Interviewer: The target is the ATP-cone domain of the transcriptional repressor NrdR from Thermosipho melanesiensis, and the site is a largely helical surface.

The target sequence is VFVVKKDGKREKFDRAKILNGVMKACEKTNVTLEEIEKLVDDVVNDVQKSGNLEILTLEIGKLVMEKLKKLNGVAYVRFASVYKDFREIDQ

The starting binder, a nanobody, is EVQLVESGGGLVQTGDSLRLSCAASGSDISDYEPAWFRQAPGKQRELVARVTSSGKASYADFAKVRFTISRDTAKQTVYLQMSSLRPEDTAVYYCAVRGEFAAYWGQGTQVTVSS

Predicted starting complex, target first:
């Protein structure tokens, strides 16, 4: 699966980038490493099971945000700020 | 992880030019999209300019003619060249870099434009 960035550049899917972003969002929260790893694995499974050869970075971010919202509200807000501060990108 | 430190702010007069710098450390910023934001007292933070990983720049309408974002990856530095400054440009200016799933911010540098 390839990830398509907003500028059209394509990269091979990289679990470690997702993991690092979720870990940063969860700093100083009560979220455990096990919960983080499970969330990231769920995202990876969703991407792989979609059957798509390519996926937008933004779509992966949305999957992460959906799962973080259910897991921890503070982590959700921190992760979402990557995208909300760049609101023109979403519009 | 990336750490950012802004510099180059200060007090200037209407019509002056000013160059802001943002020194990055910790990771290679060539993998990130740099941006500048600003926040005036009592107002929300707003995007000024950004550069994609391909090097394409975009600007807010107020900055489109007067400001230029650039970067020097060899020096790990992001710049904002500001010209024809106006009192309404008075704000704290923040450097940011955005990766795919995380963003990093500097502490900000004050720019004050007197009439």

How should I read the results?

Designer: Every structure and outcome is computed, with no experiment to confirm it. Numbering is sequential along each chain, not by an antibody scheme.

Interviewer: The first design swaps in S54A and E100D. In CDR2, binder S54 makes a backbone hydrogen bond to target D7. In CDR3, E100 forms salt bridges with target K5 and K17, touches T57, makes a backbone bond to Y83 and sits near E11. Is this a stronger or weaker candidate?

Designer: Far stronger, the prediction says, so it becomes the current lead. A54 and D100 keep those bonds, and binder R98 gains a salt bridge to target E88. The shorter acid may fit the lysines better, but neither swap is isolated here.

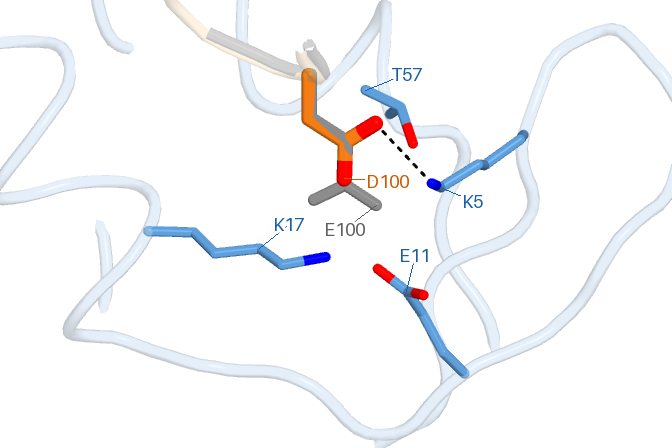
E100D is shown with the old side chain gray, the new one orange, and target K5, E11, K17 and T57 blue. Throughout, dashed lines are the polar contacts of just the one model drawn; the text goes by what most predictions agree on, which may be fewer bonds.

Interviewer: Take P34S and R50W. Binder P34, in CDR1, has no steady contact, while R50, in CDR2, lies near the like charge of target K6. Which describes this design, stronger or weaker?

Designer: A weaker binder, as modelled. W50 rests against target F86 and R87, and S34 grazes F86. Binder F37 and R45 lose their contacts with target D85, which may outweigh the new packing.

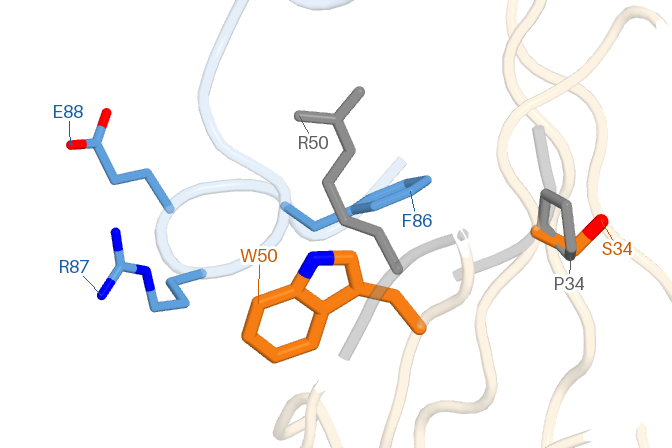
R50W and P34S appear with target F86, R87 and E88.

Interviewer: D100A replaces the acid bridging target K5 and K17. Does it gain or lose affinity?

Designer: It loses a great deal of predicted affinity. Alanine keeps the contacts with target T57 and Y83, but both salt bridges vanish and the binder shifts. Those lysines apparently want a negative partner.

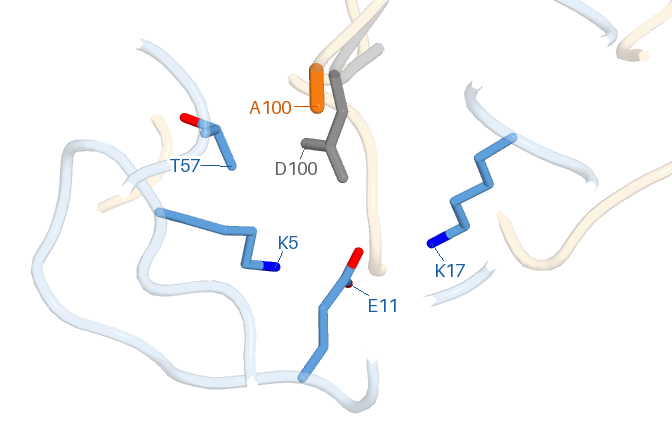
D100A appears with target K5, E11, K17 and T57.

Interviewer: A102V changes a CDR3 alanine that only brushes target G21, K24 and V82. If built, would it beat the current lead?

Designer: The prediction says yes, and it takes over as lead. Valine packs against target K24, which also gains a salt bridge from binder E1. Whether either contact causes the gain is unclear.

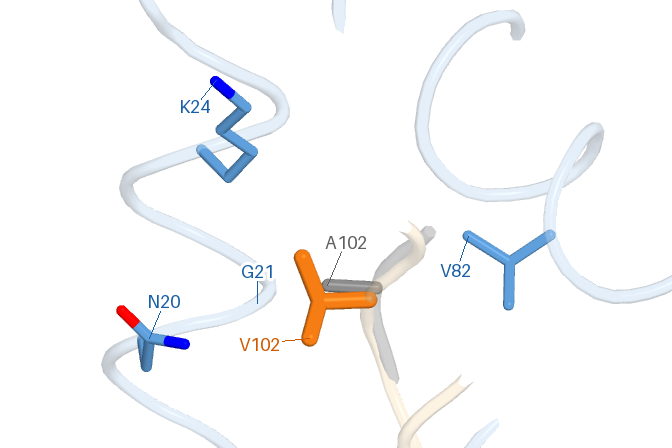
A102V appears with target N20, G21, K24 and V82.

Interviewer: S58D changes a CDR2 serine with no steady contact, and D100E lengthens the acid beside target K5 and K17. Do they affect binding?

Designer: They seem to: predicted binding weakens. D58 finds no partner and E100 keeps both salt bridges, while binder R50 and T52 lose bonds to target E88 and D7, respectively. That fits a preference for the shorter acid, though S58D could share the blame.

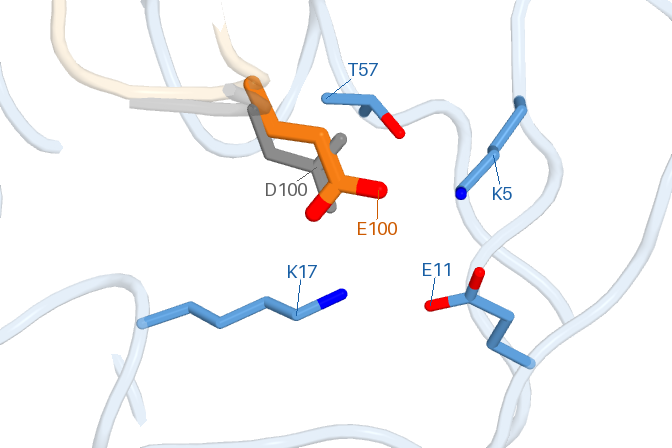
D100E appears with target K5, E11, K17 and T57.

Interviewer: A54S restores serine where the binder makes a backbone bond to target D7. Improvement or liability?

Designer: Neither; it's predicted to be neutral, so A54 stays. Serine adds another hydrogen bond to D7 without evident benefit, which suggests E100D drove the first design's gain.

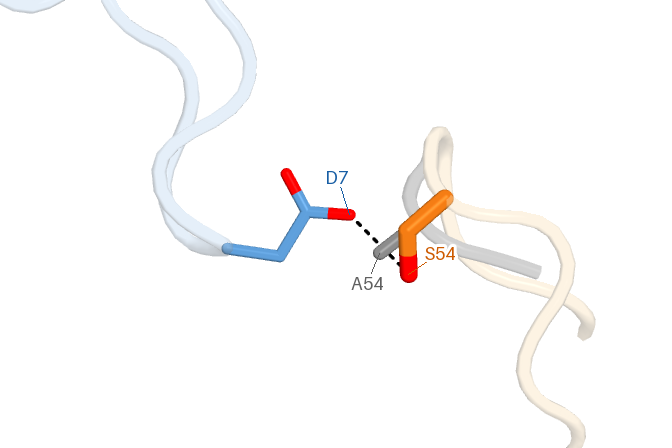
A54S appears with target D7.

Interviewer: A103W enlarges a CDR3 alanine that lightly touches target V82 and F86. A stronger or weaker candidate?

Designer: Weaker, by prediction. Tryptophan packs against target S81, V82 and F86 and bonds to the S81 backbone, but binder A35 loses target F86 and binder F37 loses target D85. Its bulk may disturb the neighbouring fit.

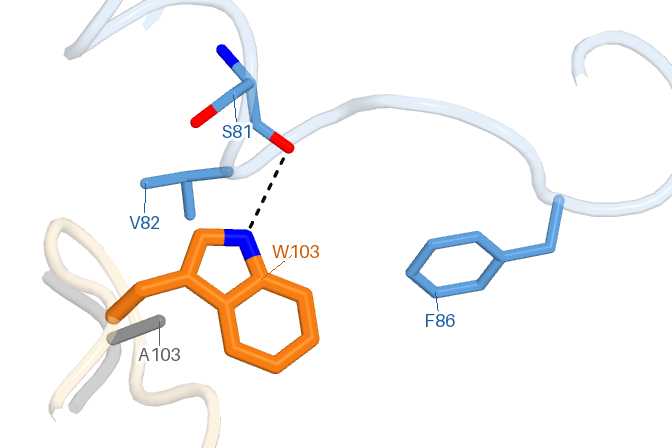
A103W appears with target S81, V82 and F86.

Interviewer: Binder F101, in CDR3, nestles among target K17, I18, I60 and F79. Is F101E a stronger binder than the current lead, or a weaker one?

Designer: A far weaker one in the prediction, with no reliable placement on the target. A charge is probably costly to bury in that largely hydrophobic pocket.

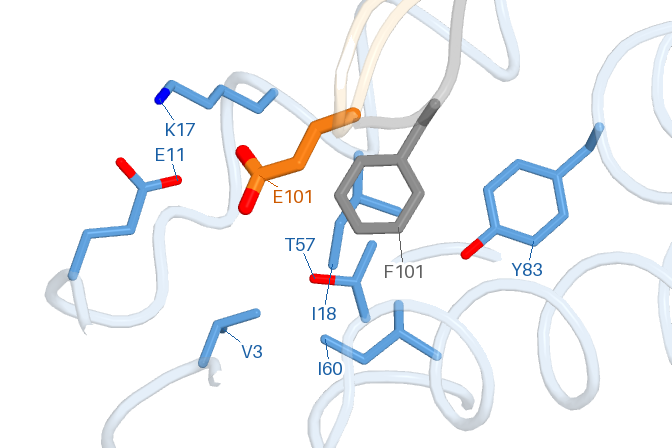
F101E appears with target residues including K17, I18, T57 and I60.

Interviewer: F101R trades the same ring for a positive side chain. Does it gain or lose affinity?

Designer: Predicted affinity falls sharply, and again no dependable complex emerges. With both charges disfavored, the pocket seems to need nonpolar packing.

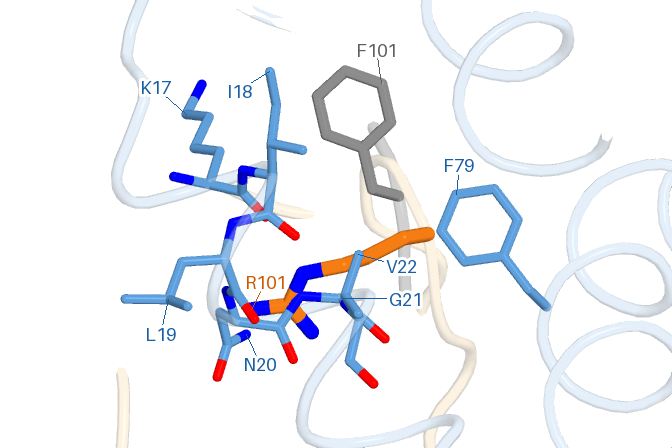
F101R is laid onto the earlier design's pose, with target residues including K17, I18 and F79.

Interviewer: Now R50W with A54S. In the current lead, R50 touches target F86 and pairs with E88, while A54 bonds to target D7. Would this design come out ahead?

Designer: Probably not; they're predicted to be even, so the lead stands. S54 keeps the backbone bond and W50 has no steady contact, so the arginine's contacts look dispensable.

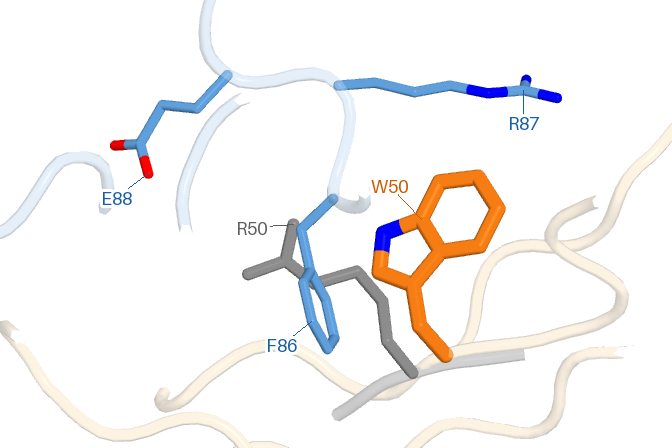
R50W appears with target F86, R87 and E88.

Interviewer: V102H and A103V change the valine against target K24 and the alanine skimming target V82 and F86. Is binding affected?

Designer: Yes, modelled binding weakens greatly. H102 still meets K24 and V103 packs against V82 and F86, but binder R50 and R98 lose their salt bridges to target E88, with R50 turning to D90. Crowding in the loop is plausible, though I can't separate the swaps.

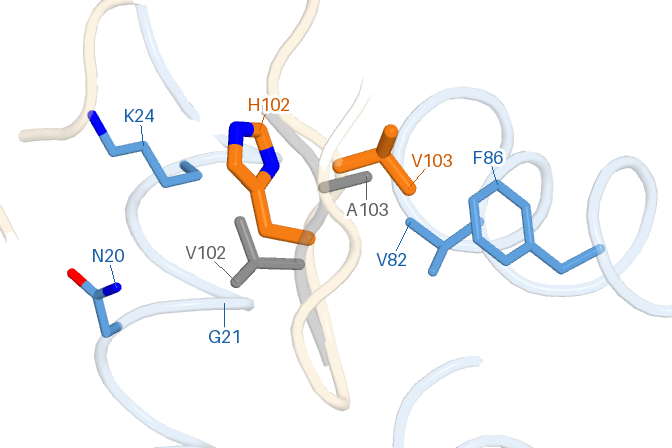
V102H and A103V appear with target residues including K24, V82 and F86.

Interviewer: Consider R98T and Y104F, both in CDR3. R98 lies against target V82 and F86 and pairs with E88. Y104 hydrogen-bonds to target N20 and touches K24. Improvement or liability?

Designer: A severe predicted liability, leaving no trustworthy pose. The swaps remove a long, charged side chain and a hydroxyl, and either loss could matter.

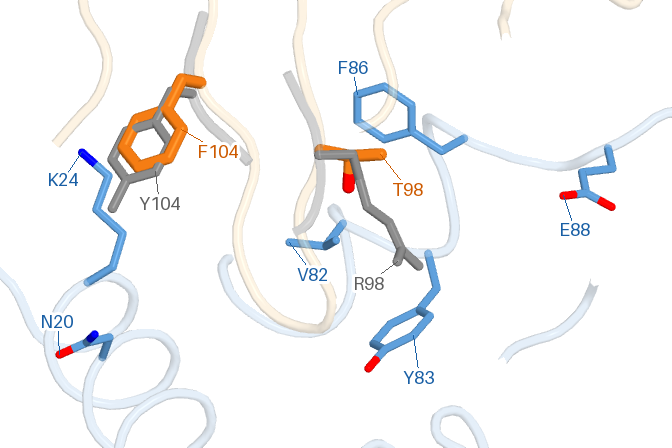
R98T and Y104F appear with target residues including N20, K24, V82, F86 and E88.

Interviewer: A54S and V102S put serines at the contacts with target D7 and K24. A stronger or weaker candidate?

Designer: Neither; it's computed to be equivalent, and the lead stays. S54 adds a hydrogen bond to D7. S102 only grazes target G21, K24 and V82, and binder E1 loses its salt bridge, so those K24 contacts don't readily explain valine's earlier gain.

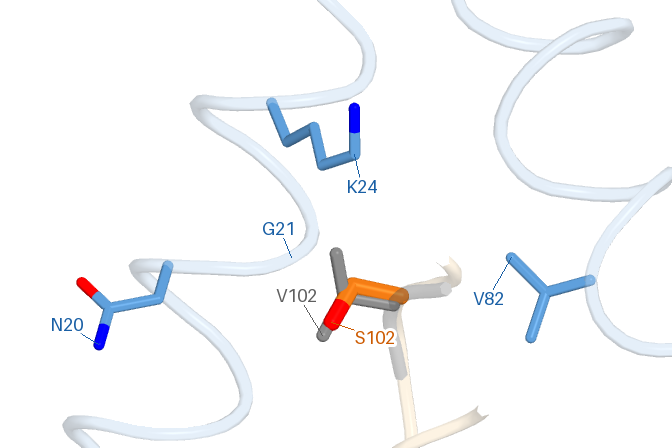
V102S appears with target N20, G21, K24 and V82.

Interviewer: V102I slightly extends the side chain resting on target K24. Is that a stronger binder or a weaker one?

Designer: Neither; it's expected to bind equivalently, so valine stays. Isoleucine reaches target G21 as well as K24. This position seems to tolerate several modest side chains.

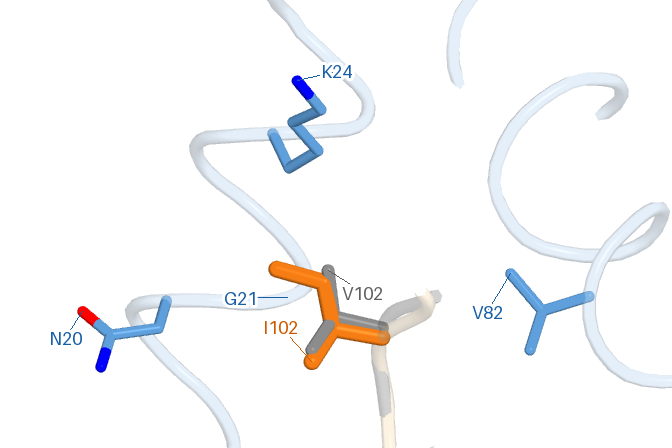
V102I appears with target N20, G21, K24 and V82.

Interviewer: R98S alone replaces the arginine contacting target V82, F86 and E88. Is affinity gained or lost?

Designer: Lost, by a wide predicted margin. Serine still touches F86 but gives up V82 and the salt bridge, suggesting that arginine's reach, charge or both matter.

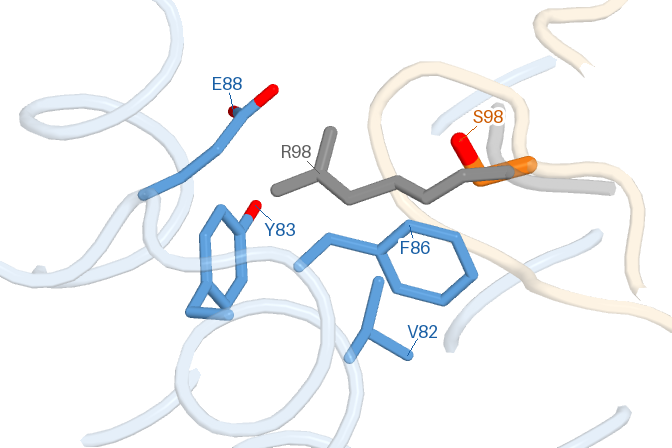
R98S appears with target V82, Y83, F86 and E88.

Interviewer: P34S and R50W now go into the lead carrying V102. P34 has no steady contact, and R50 meets target F86 and E88. If built, would this beat the current lead?

Designer: Most likely, according to the prediction, and it becomes the lead. S34 makes no steady contact, W50 packs against target I89, and binder L47 gains target E88 and I89. That packing may explain the gain. The same pair hurt with A102, and R50W with A54S was neutral, so the benefit seems to depend on the combination.

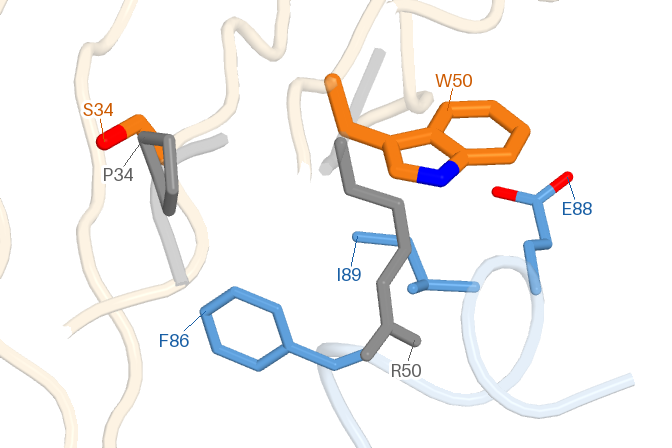
R50W and P34S appear with target F86, E88 and I89.

Interviewer: Binder R98 now bonds to the backbone of target V82, lies against V82 and F86, and pairs with D90. Does R98I affect binding?

Designer: It seems to: predicted binding weakens drastically, with no credible placement. Hydrophobic bulk apparently can't replace arginine's long reach and charged tip.

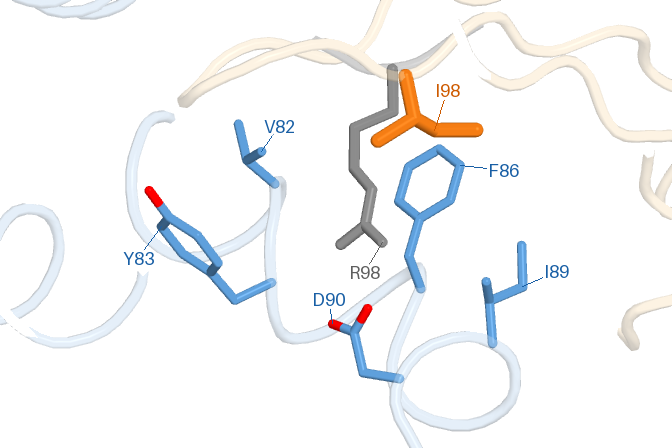
R98I is laid onto the earlier design's pose, with target residues including V82, F86 and D90.

Interviewer: R98E reverses the charge facing target D90, and F101Y adds a hydroxyl to the ring among target K17, I18, T57, I60, G61 and F79. Improvement or liability?

Designer: A major liability, as computed, and the binder can't be placed reliably. Repulsion from D90 and a buried hydroxyl are both plausible, but neither is isolated.

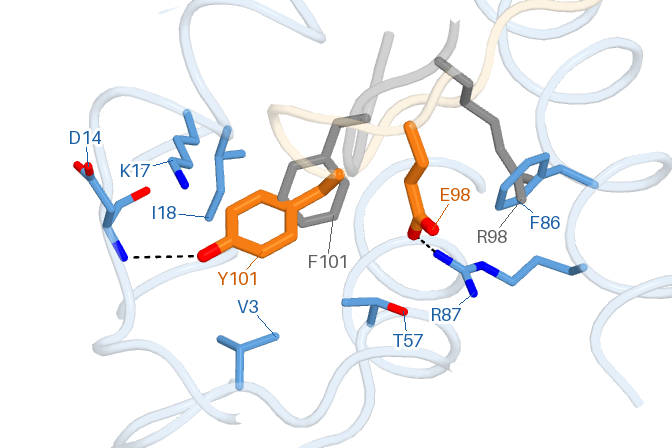
F101Y and R98E appear with target residues including K17, I18, T57 and F86.

Interviewer: Which design is best overall?

Designer: The one carrying P34S, R50W, S54A, E100D and A102V, which is predicted to bind far better than the start, with a confidently modelled interface.

Its sequence is EVQLVESGGGLVQTGDSLRLSCAASGSDISDYESAWFRQAPGKQRELVAWVTSAGKASYADFAKVRFTISRDTAKQTVYLQMSSLRPEDTAVYYCAVRGDFVAYWGQGTQVTVSS

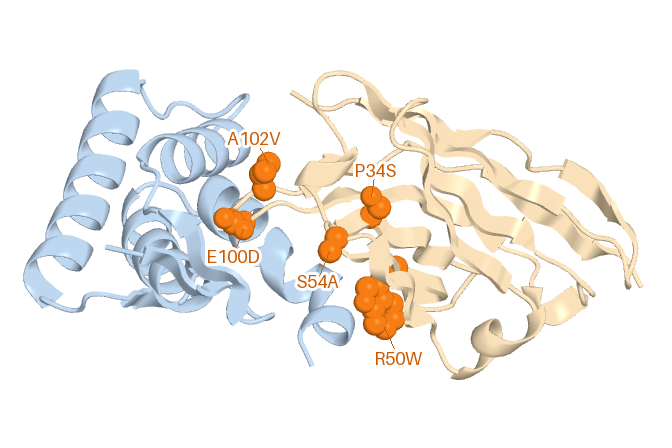
The final complex shows the target pale blue and the binder pale orange, with side chains that differ from the start as orange spheres.

Interviewer: What does this target want from a binder?

Designer: The predictions favor three CDR3 anchors. Position 98 wants arginine, lying across target V82 and F86 and reaching E88 or D90. Position 100 wants an acid, probably aspartate, for target K5 and K17. Position 101 wants phenylalanine in the pocket around target I18, I60 and F79.

Around them, binder F37 and W105 cover target F86, and binder L47 and W50 cover target I89, though W50 is favored only alongside S34 and V102. Binder position 54 accepts alanine or serine, and 102 accepts valine, isoleucine or serine. The predictions argue against replacing R98, removing the charge at 100, adding one at 101, or crowding the loop with W103 or the H102 and V103 pair.